Researcher: The binder covers a patch of strands on the periplasmic mercury ion-binding protein, bordered by loops and the end of a helix. The binder is a nanobody, and both chains are numbered sequentially.

Target sequence: MSHEKTVLRWASVLSLLTAPTWASIQTVMLSVSSMNCPVCPITVKKALNKVPGVSKTNMNFEKRQAIVTFDDAKTSVDALTRATRDAGYPSVLAGSRNE

Starting nanobody: QVQLQESGGGLVMTGGSLRLSCAVSGRSIDDIPIAWFRQAPGKEREFVSGMNSRVGLIYSADSVKDRFTISRDKTKNTVYLQMNSLKPEDTAVYYCAADTRALYVINDNPSRYDYWGQGTQVTVSS

Modelled complex:
Amino acid sequence: MSHEKTVLRWASVLSLLTAPTWASIQTVMLSVSSMNCPVCPITVKKALNKVPGVSKTNMNFEKRQAIVTFDDAKTSVDALTRATRDAGYPSVLAGSRNE
Amino acid sequence: QVQLQESGGGLVMTGGSLRLSCAVSGRSIDDIPIAWFRQAPGKEREFVSGMNSRVGLIYSADSVKDRFTISRDKTKNTVYLQMNSLKPEDTAVYYCAADTRALYVINDNPSRYDYWGQGTQVTVSS
């Protein structure tokens, strides 16, 4: 039996009820195979944190991965991979065919 | 169509543990993100933990990341939420949900999830 609290409609502003919000927060994983040293994640994390719209970056050096949480209205995966490339650490979105 | 069925809720003392199950039918949990949300009385649904098995991505809200672990059993097409060190503030109805249009991400916005379970009550008492 489906039971939804959202059957109660927002009474104040109805114009955005059916559309995605601009604050669609996404989390993705980047493969950063070029991180070959224990301190490399510090540089990668700093580069990602500079991108407007990034709210959280978690590095996993053992797996050569960065987990990035961001606002997709403010930035994109392309901007994230560009930031790591410009810092000297090319990366790809996990699930891409390049891996 | 995707169907989700939660189970495993109940009453537990502070500091206790509980494991929730989300049985999924209609689609493989290896192909679509599955996430847990919770809603306490008078509050909005909030993201708890999610899994995108296509890319091996697991992500949990900061408030639970050290205490809750999401996992799966592919043969049962079931996603689990292991909840340890439970606190009264974890009291809520817990929902599992599927985002069938996502490929490589976990969304924490409940409006992105197109299929929902009925919910299971978790109550943590002092």

What holds them together at the outset?

Modeller: Everything here, poses and outcomes alike, is computed; nothing has been measured at the bench. In the model, the nanobody's CDR2 and CDR3 do most of the work. In CDR2, L57 sits on target T27, V28, M29 and I67, while Y59 covers T27 and K56. In CDR3, Y104 reaches L93 and G95, V105 rests on Q26 and V28, and N107 hydrogen-bonds to Q26. The backbones of I106 and D108 bond to those of T27 and I25. Framework residue D62 forms a salt bridge with K56.

Researcher: Trial 1 makes two CDR2 substitutions, L57I/Y59R. How does the pair fare?

Modeller: It is a far poorer predicted binder, so the start remains the running best. L57 had its four-residue hydrophobic contact and Y59 a hydrogen bond to K56; with the pair in place, the model no longer settles on a trustworthy complex. R59 would bring positive charge towards K56, a likely problem, but the two changes can't be separated.

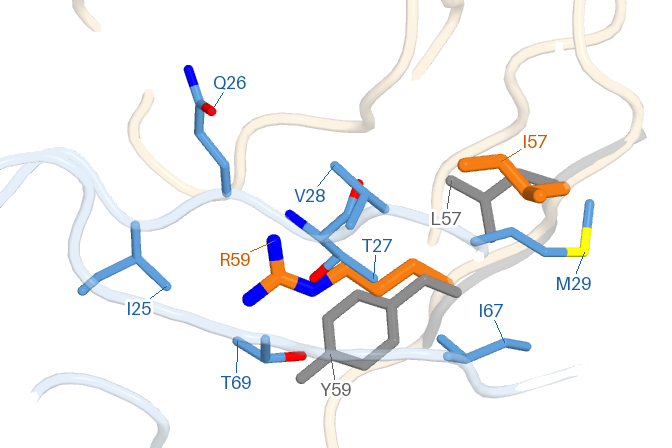
L57I/Y59R, with the old side chains in gray, the new ones in orange and target residues, including T27, V28, M29 and I67, in blue. In every panel, a dashed line is a polar contact in that particular model; the text follows the consensus of the predictions, so the two can differ.

Researcher: Trial 2 is L57N/N107G, one substitution in each loop. What happens?

Modeller: This too is a far poorer predicted binder, and the start is kept. Again no dependable pose emerges. N57 puts a polar amide where L57 met V28, M29 and I67, and G107 has no side chain to replace N107's hydrogen bond to Q26. Either loss could matter; the pair doesn't say which dominates.

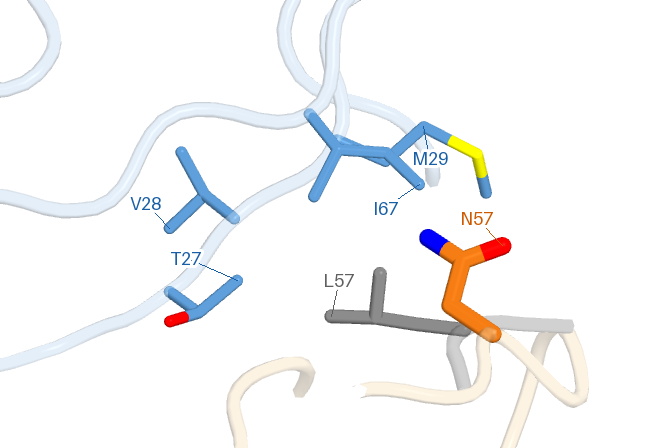
L57N beside target residues T27, V28, M29 and I67.

Researcher: Trial 3 changes a single CDR3 residue, V105N. Does the target accept it?

Modeller: V105N is a far poorer predicted binder, and it is not carried forward. V105 lies against Q26 and V28, and the model can't place the N105 version reliably. The probable reason is polarity: asparagine is a poor substitute for a small greasy side chain against V28.

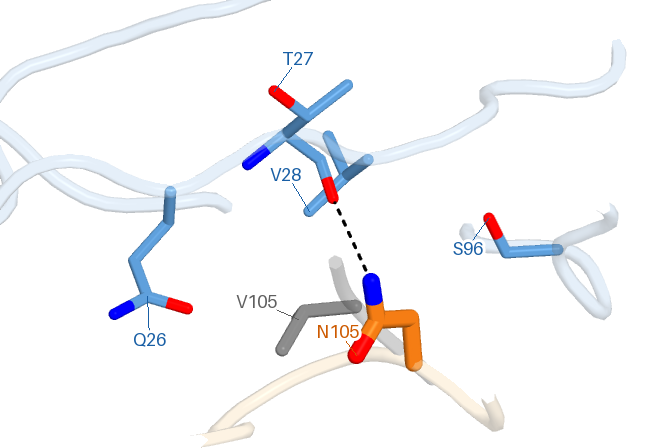
V105N near target residues Q26, T27, V28 and S96.

Researcher: Trial 4 combines Y59Q in CDR2 with I106V in CDR3. And the result?

Modeller: Far poorer as a predicted binder, so the running best is unchanged. Q59 lacks the aromatic ring that Y59 lays over T27 and K56, which may be part of the cost. I106 contributes a bond from its backbone to that of T27. The pose is lost, so the share of each substitution stays unknown.

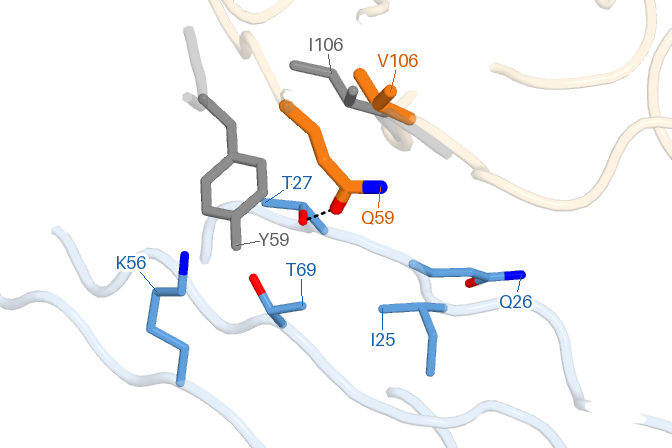
Y59Q/I106V around target residues I25, Q26, T27, K56 and T69.

Researcher: Trial 5 is N109G, late in CDR3. What does removing that side chain do?

Modeller: On this background, it makes a far poorer predicted binder, and N109 stays. The contacts don't explain so large a drop: N109 only grazes T21 and A23, yet the variant yields no reliable pose.

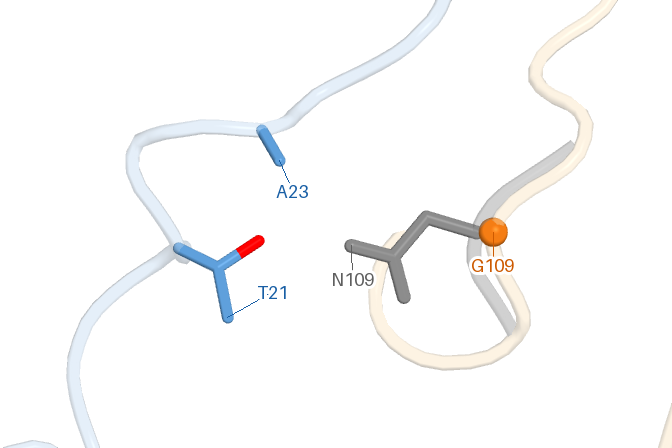
N109G beside target residues T21 and A23.

Researcher: Trial 6 is D108L, also in CDR3. Better or poorer?

Modeller: D108L is a better predicted binder and becomes the running best. L108 keeps both the backbone hydrogen bond to I25 and the packing against it. A plausible gain is replacing a charged side chain with a greasy one beside I25. Elsewhere, the binder's K65 moves close to K56, a pairing of like charges that should not help.

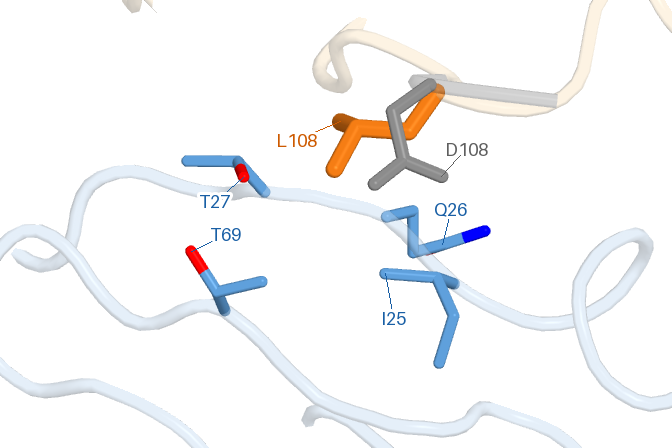
D108L with target residues I25, Q26, T27 and T69.

Researcher: Trial 7 starts from the L108 design and makes Y104P. Can proline stand in for tyrosine?

Modeller: Not well: it is a poorer predicted binder, and Y104 is retained. Y104 packs on L93 and G95, whereas P104 reaches only L93. The smaller side chain, without an aromatic ring, probably covers too little of this loop.

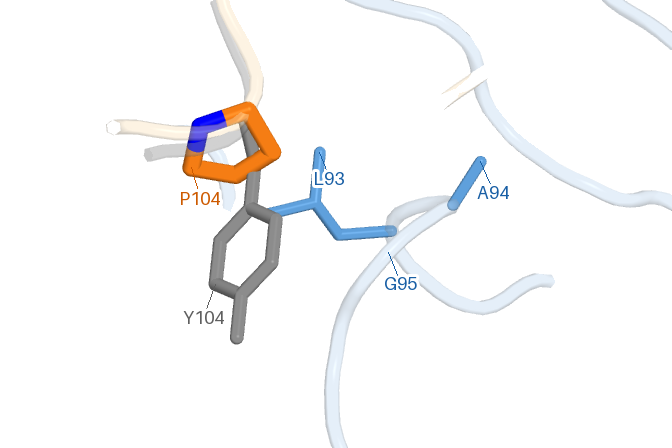
Y104P against target residues L93, A94 and G95.

Researcher: Trial 8 makes two neighbouring CDR3 substitutions, N107T/L108H. What do they do together?

Modeller: Together they give a better predicted binder, and both are carried forward. T107 gives up the hydrogen bond to Q26 and only brushes S24, I25 and Q26. H108 keeps the backbone bond and packing at I25 and adds a hydrogen bond to T27. That new polar contact may outweigh the one lost, though the pair was not split.

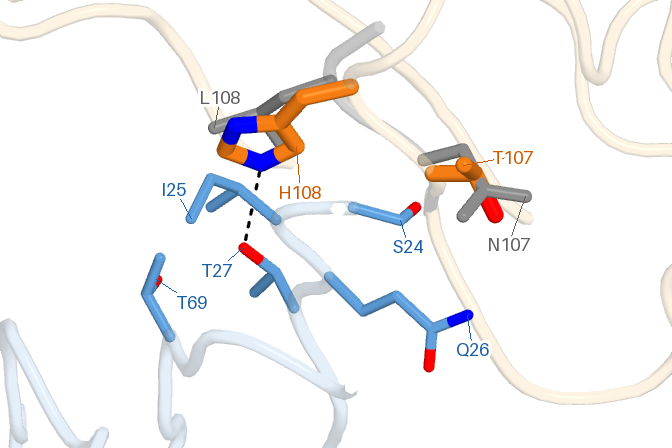
N107T/L108H near target residues S24, I25, Q26, T27 and T69.

Researcher: Trial 9 puts aspartate back at 108, as H108D, with T107 still in place. Does it hold up?

Modeller: H108D is a far poorer predicted binder, so H108 stays. On paper D108 looks busy: it keeps the backbone bond and packing at I25, its side chain bonds to I25's backbone, and T107 gains a hydrogen bond to S24. What disappears is the bond to T27. Aspartate's negative charge may suit this spot badly, whatever the contact count suggests.

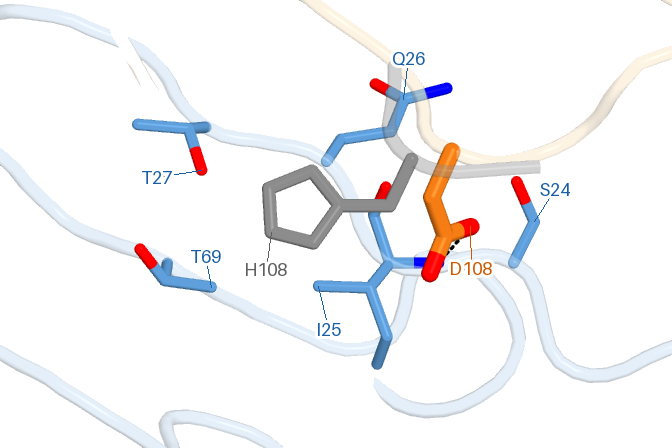
H108D among target residues S24, I25, Q26, T27 and T69.

Researcher: Trial 10 tests L57I by itself. Is isoleucine close enough to leucine?

Modeller: No, it is a far poorer predicted binder, and L57 remains. I57 still touches T27, V28 and M29 but loses I67. The two side chains are equally greasy and equal in size, so the difference probably lies in shape: isoleucine branches nearer the backbone.

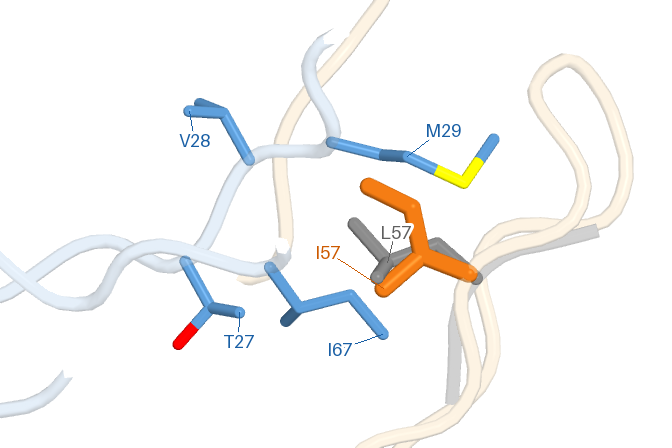
L57I over target residues T27, V28, M29 and I67.

Researcher: Trial 11 pairs Y59Q with I106Y. How does this combination do?

Modeller: It is a far poorer predicted binder and is dropped. Y59 had been packing on T27 and K56, and I106 bonding through its backbone to T27; neither contact can be traced in the variant, which has no firm pose. Loss of the ring at 59 is again a possible cause, but the much larger side chain at 106 could be another.

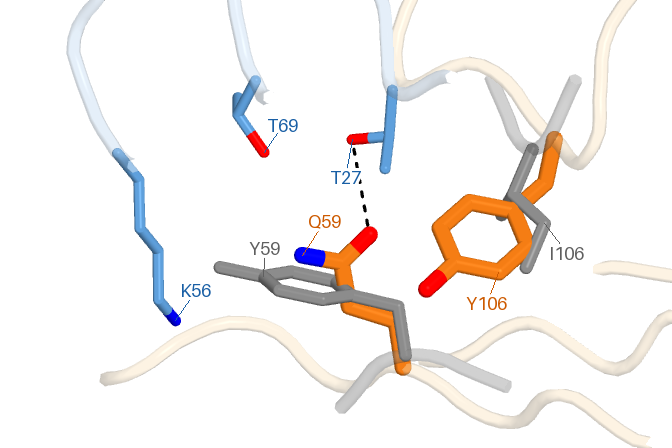
Y59Q/I106Y with target residues T27, K56 and T69.

Researcher: Trial 12 is Y104E/I106L, both in CDR3. What changes?

Modeller: The pair is a poorer predicted binder, and the running best stands. L106 preserves the backbone bond to T27. E104 still packs on L93 and G95 but loses S96, along with the hydrogen bond from Y104's side chain to G95's backbone. The visible losses are therefore at 104, where a charged chain replaces a ring, although 106 isn't cleared by this test.

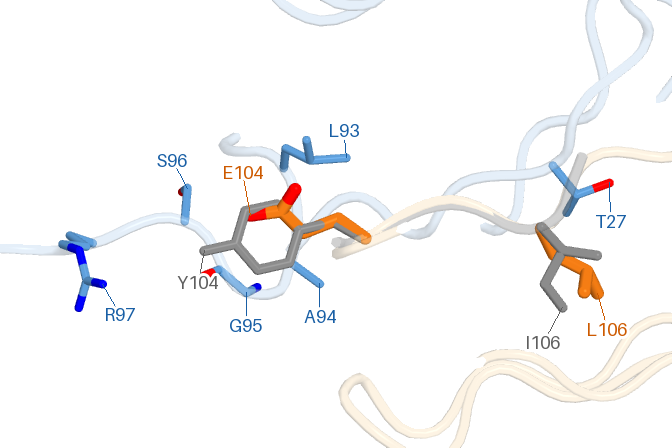
Y104E/I106L near target residues T27, L93, A94, G95, S96 and R97.

Researcher: Trial 13 returns to CDR2 with L57F. Is there room for a ring?

Modeller: There seems to be: L57F is about an equal predicted binder, neither gaining nor losing noticeably, so L57 is kept. F57 packs on the same four residues, T27, V28, M29 and I67. A larger greasy side chain evidently can preserve this contact in the model.

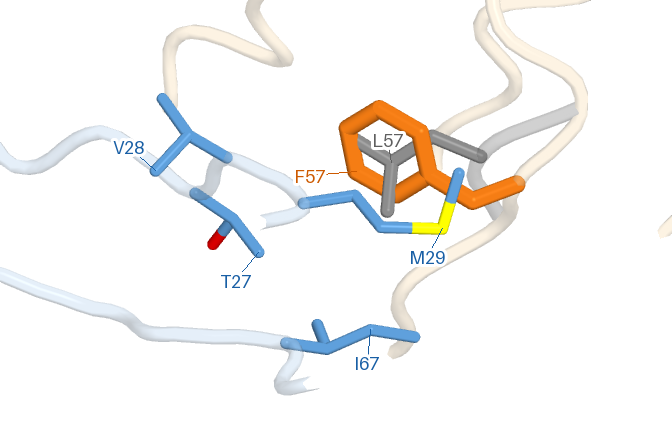
L57F against target residues T27, V28, M29 and I67.

Researcher: Trial 14 is T107N/N109G. It restores asparagine at 107 and brings glycine to 109. What is the outcome?

Modeller: The pair is a better predicted binder and becomes the running best. N107 recovers the hydrogen bond to Q26, V105 packs on Q26 as well, and G109 lightly touches W22, A23 and I25. The regained polar bond is a reasonable explanation, but glycine's contribution can't be isolated. Its effect may depend on its neighbours, since H108 is now beside it rather than the original D108.

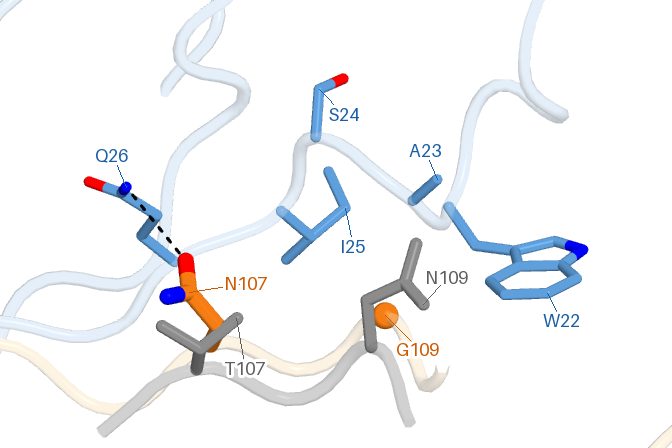
T107N/N109G beside target residues W22, A23, S24, I25 and Q26.

Researcher: Trial 15 removes two tyrosines at once, Y59G/Y104K. Can the interface spare them?

Modeller: Apparently not both: this is a poorer predicted binder, and the tyrosines stay. G59 makes no lasting contact, where Y59 covered T27 and K56. K104 holds L93 but loses G95 and S96. K65 also moves away from K56, yet easing that repulsion doesn't rescue the design. Loss of aromatic surface is the likeliest cause, with the split between sites unknown.

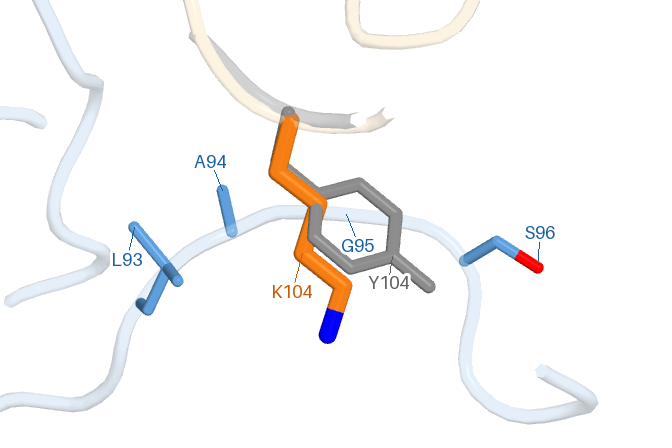
Y104K near target residues L93, A94, G95 and S96.

Researcher: Trial 16 is I58R/R112K, one substitution in CDR2 and one in CDR3. Does either register?

Modeller: The pair is about an equal predicted binder, so it isn't adopted. Residue 58 has no steady contact before or after. K112 maintains R112's salt bridge with D72, as its matching positive charge would allow. Y59 picks up a hydrogen bond to T69, with no clear benefit overall.

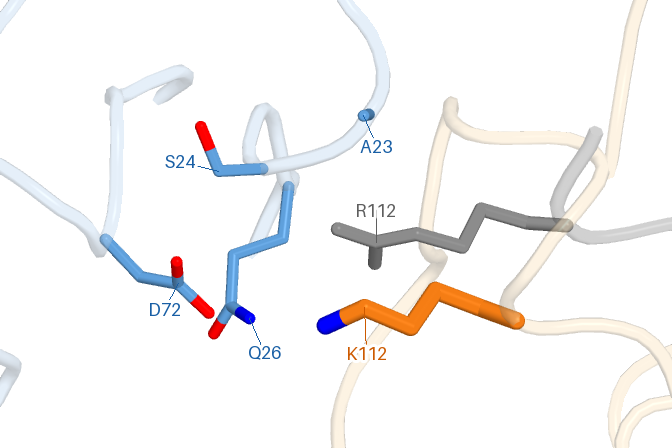
R112K around target residues A23, S24, Q26 and D72.

Researcher: Trial 17 is Y104D/H108F, both in CDR3. What becomes of the contacts?

Modeller: They can't be read with any confidence, and the pair is a far poorer predicted binder; the running best holds. Y104 had packed on L93, G95 and S96, while H108 had contacted I25 and Q26 and bonded to T27. F108 can't replace histidine's side-chain hydrogen bond, and D104 loses the ring, but blame can't be divided.

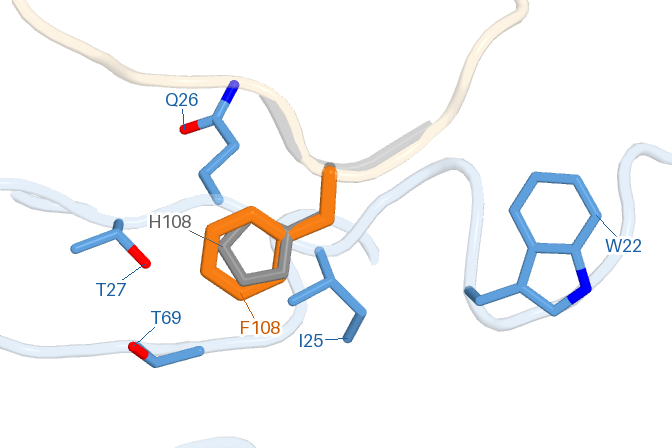
H108F with target residues W22, I25, Q26, T27 and T69.

Researcher: Which design finishes as the overall best?

Modeller: The one from trial 14, a far better predicted binder than the start. It differs from the start by D108H/N109G, since 107 has returned to asparagine.

Final nanobody: QVQLQESGGGLVMTGGSLRLSCAVSGRSIDDIPIAWFRQAPGKEREFVSGMNSRVGLIYSADSVKDRFTISRDKTKNTVYLQMNSLKPEDTAVYYCAADTRALYVINHGPSRYDYWGQGTQVTVSS

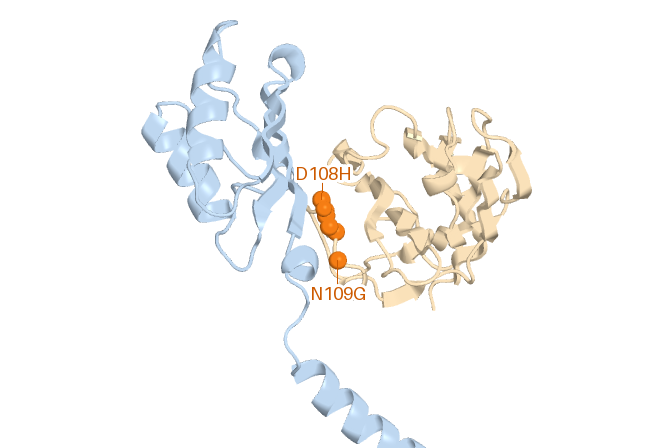
The whole final complex, with the target in pale blue, the binder in pale orange and the side chains that differ from the start as orange spheres.

Researcher: What, then, does this target want from a binder?

Modeller: The predictions favor a greasy side chain at 57 that reaches T27, V28, M29 and I67: leucine or phenylalanine, not isoleucine. V105 should stay hydrophobic against V28; asparagine there costs a great deal. Tyrosine is favored at 104, over L93, G95 and S96. Proline alone is poorer, and glutamate, lysine and aspartate appear only in losing pairs. Y59 also looks valuable over T27 and K56, though arginine, glutamine and glycine were each tried alongside another change.

At 108, histidine is the best supported choice, bonding to T27 while packing on I25. Leucine also improves on aspartate, which is best avoided; phenylalanine has no test of its own. N107 suits Q26, but threonine can sit in an improved design. Glycine at 109 depends on context: harmful in the start, acceptable beside N107 and H108.

A positive charge at 112 suits D72, with arginine and lysine both keeping the salt bridge. D62 offers K56 the opposite charge, though it was never varied. Position 106 bonds through its backbone, and its best side chain remains open because every change there came with another.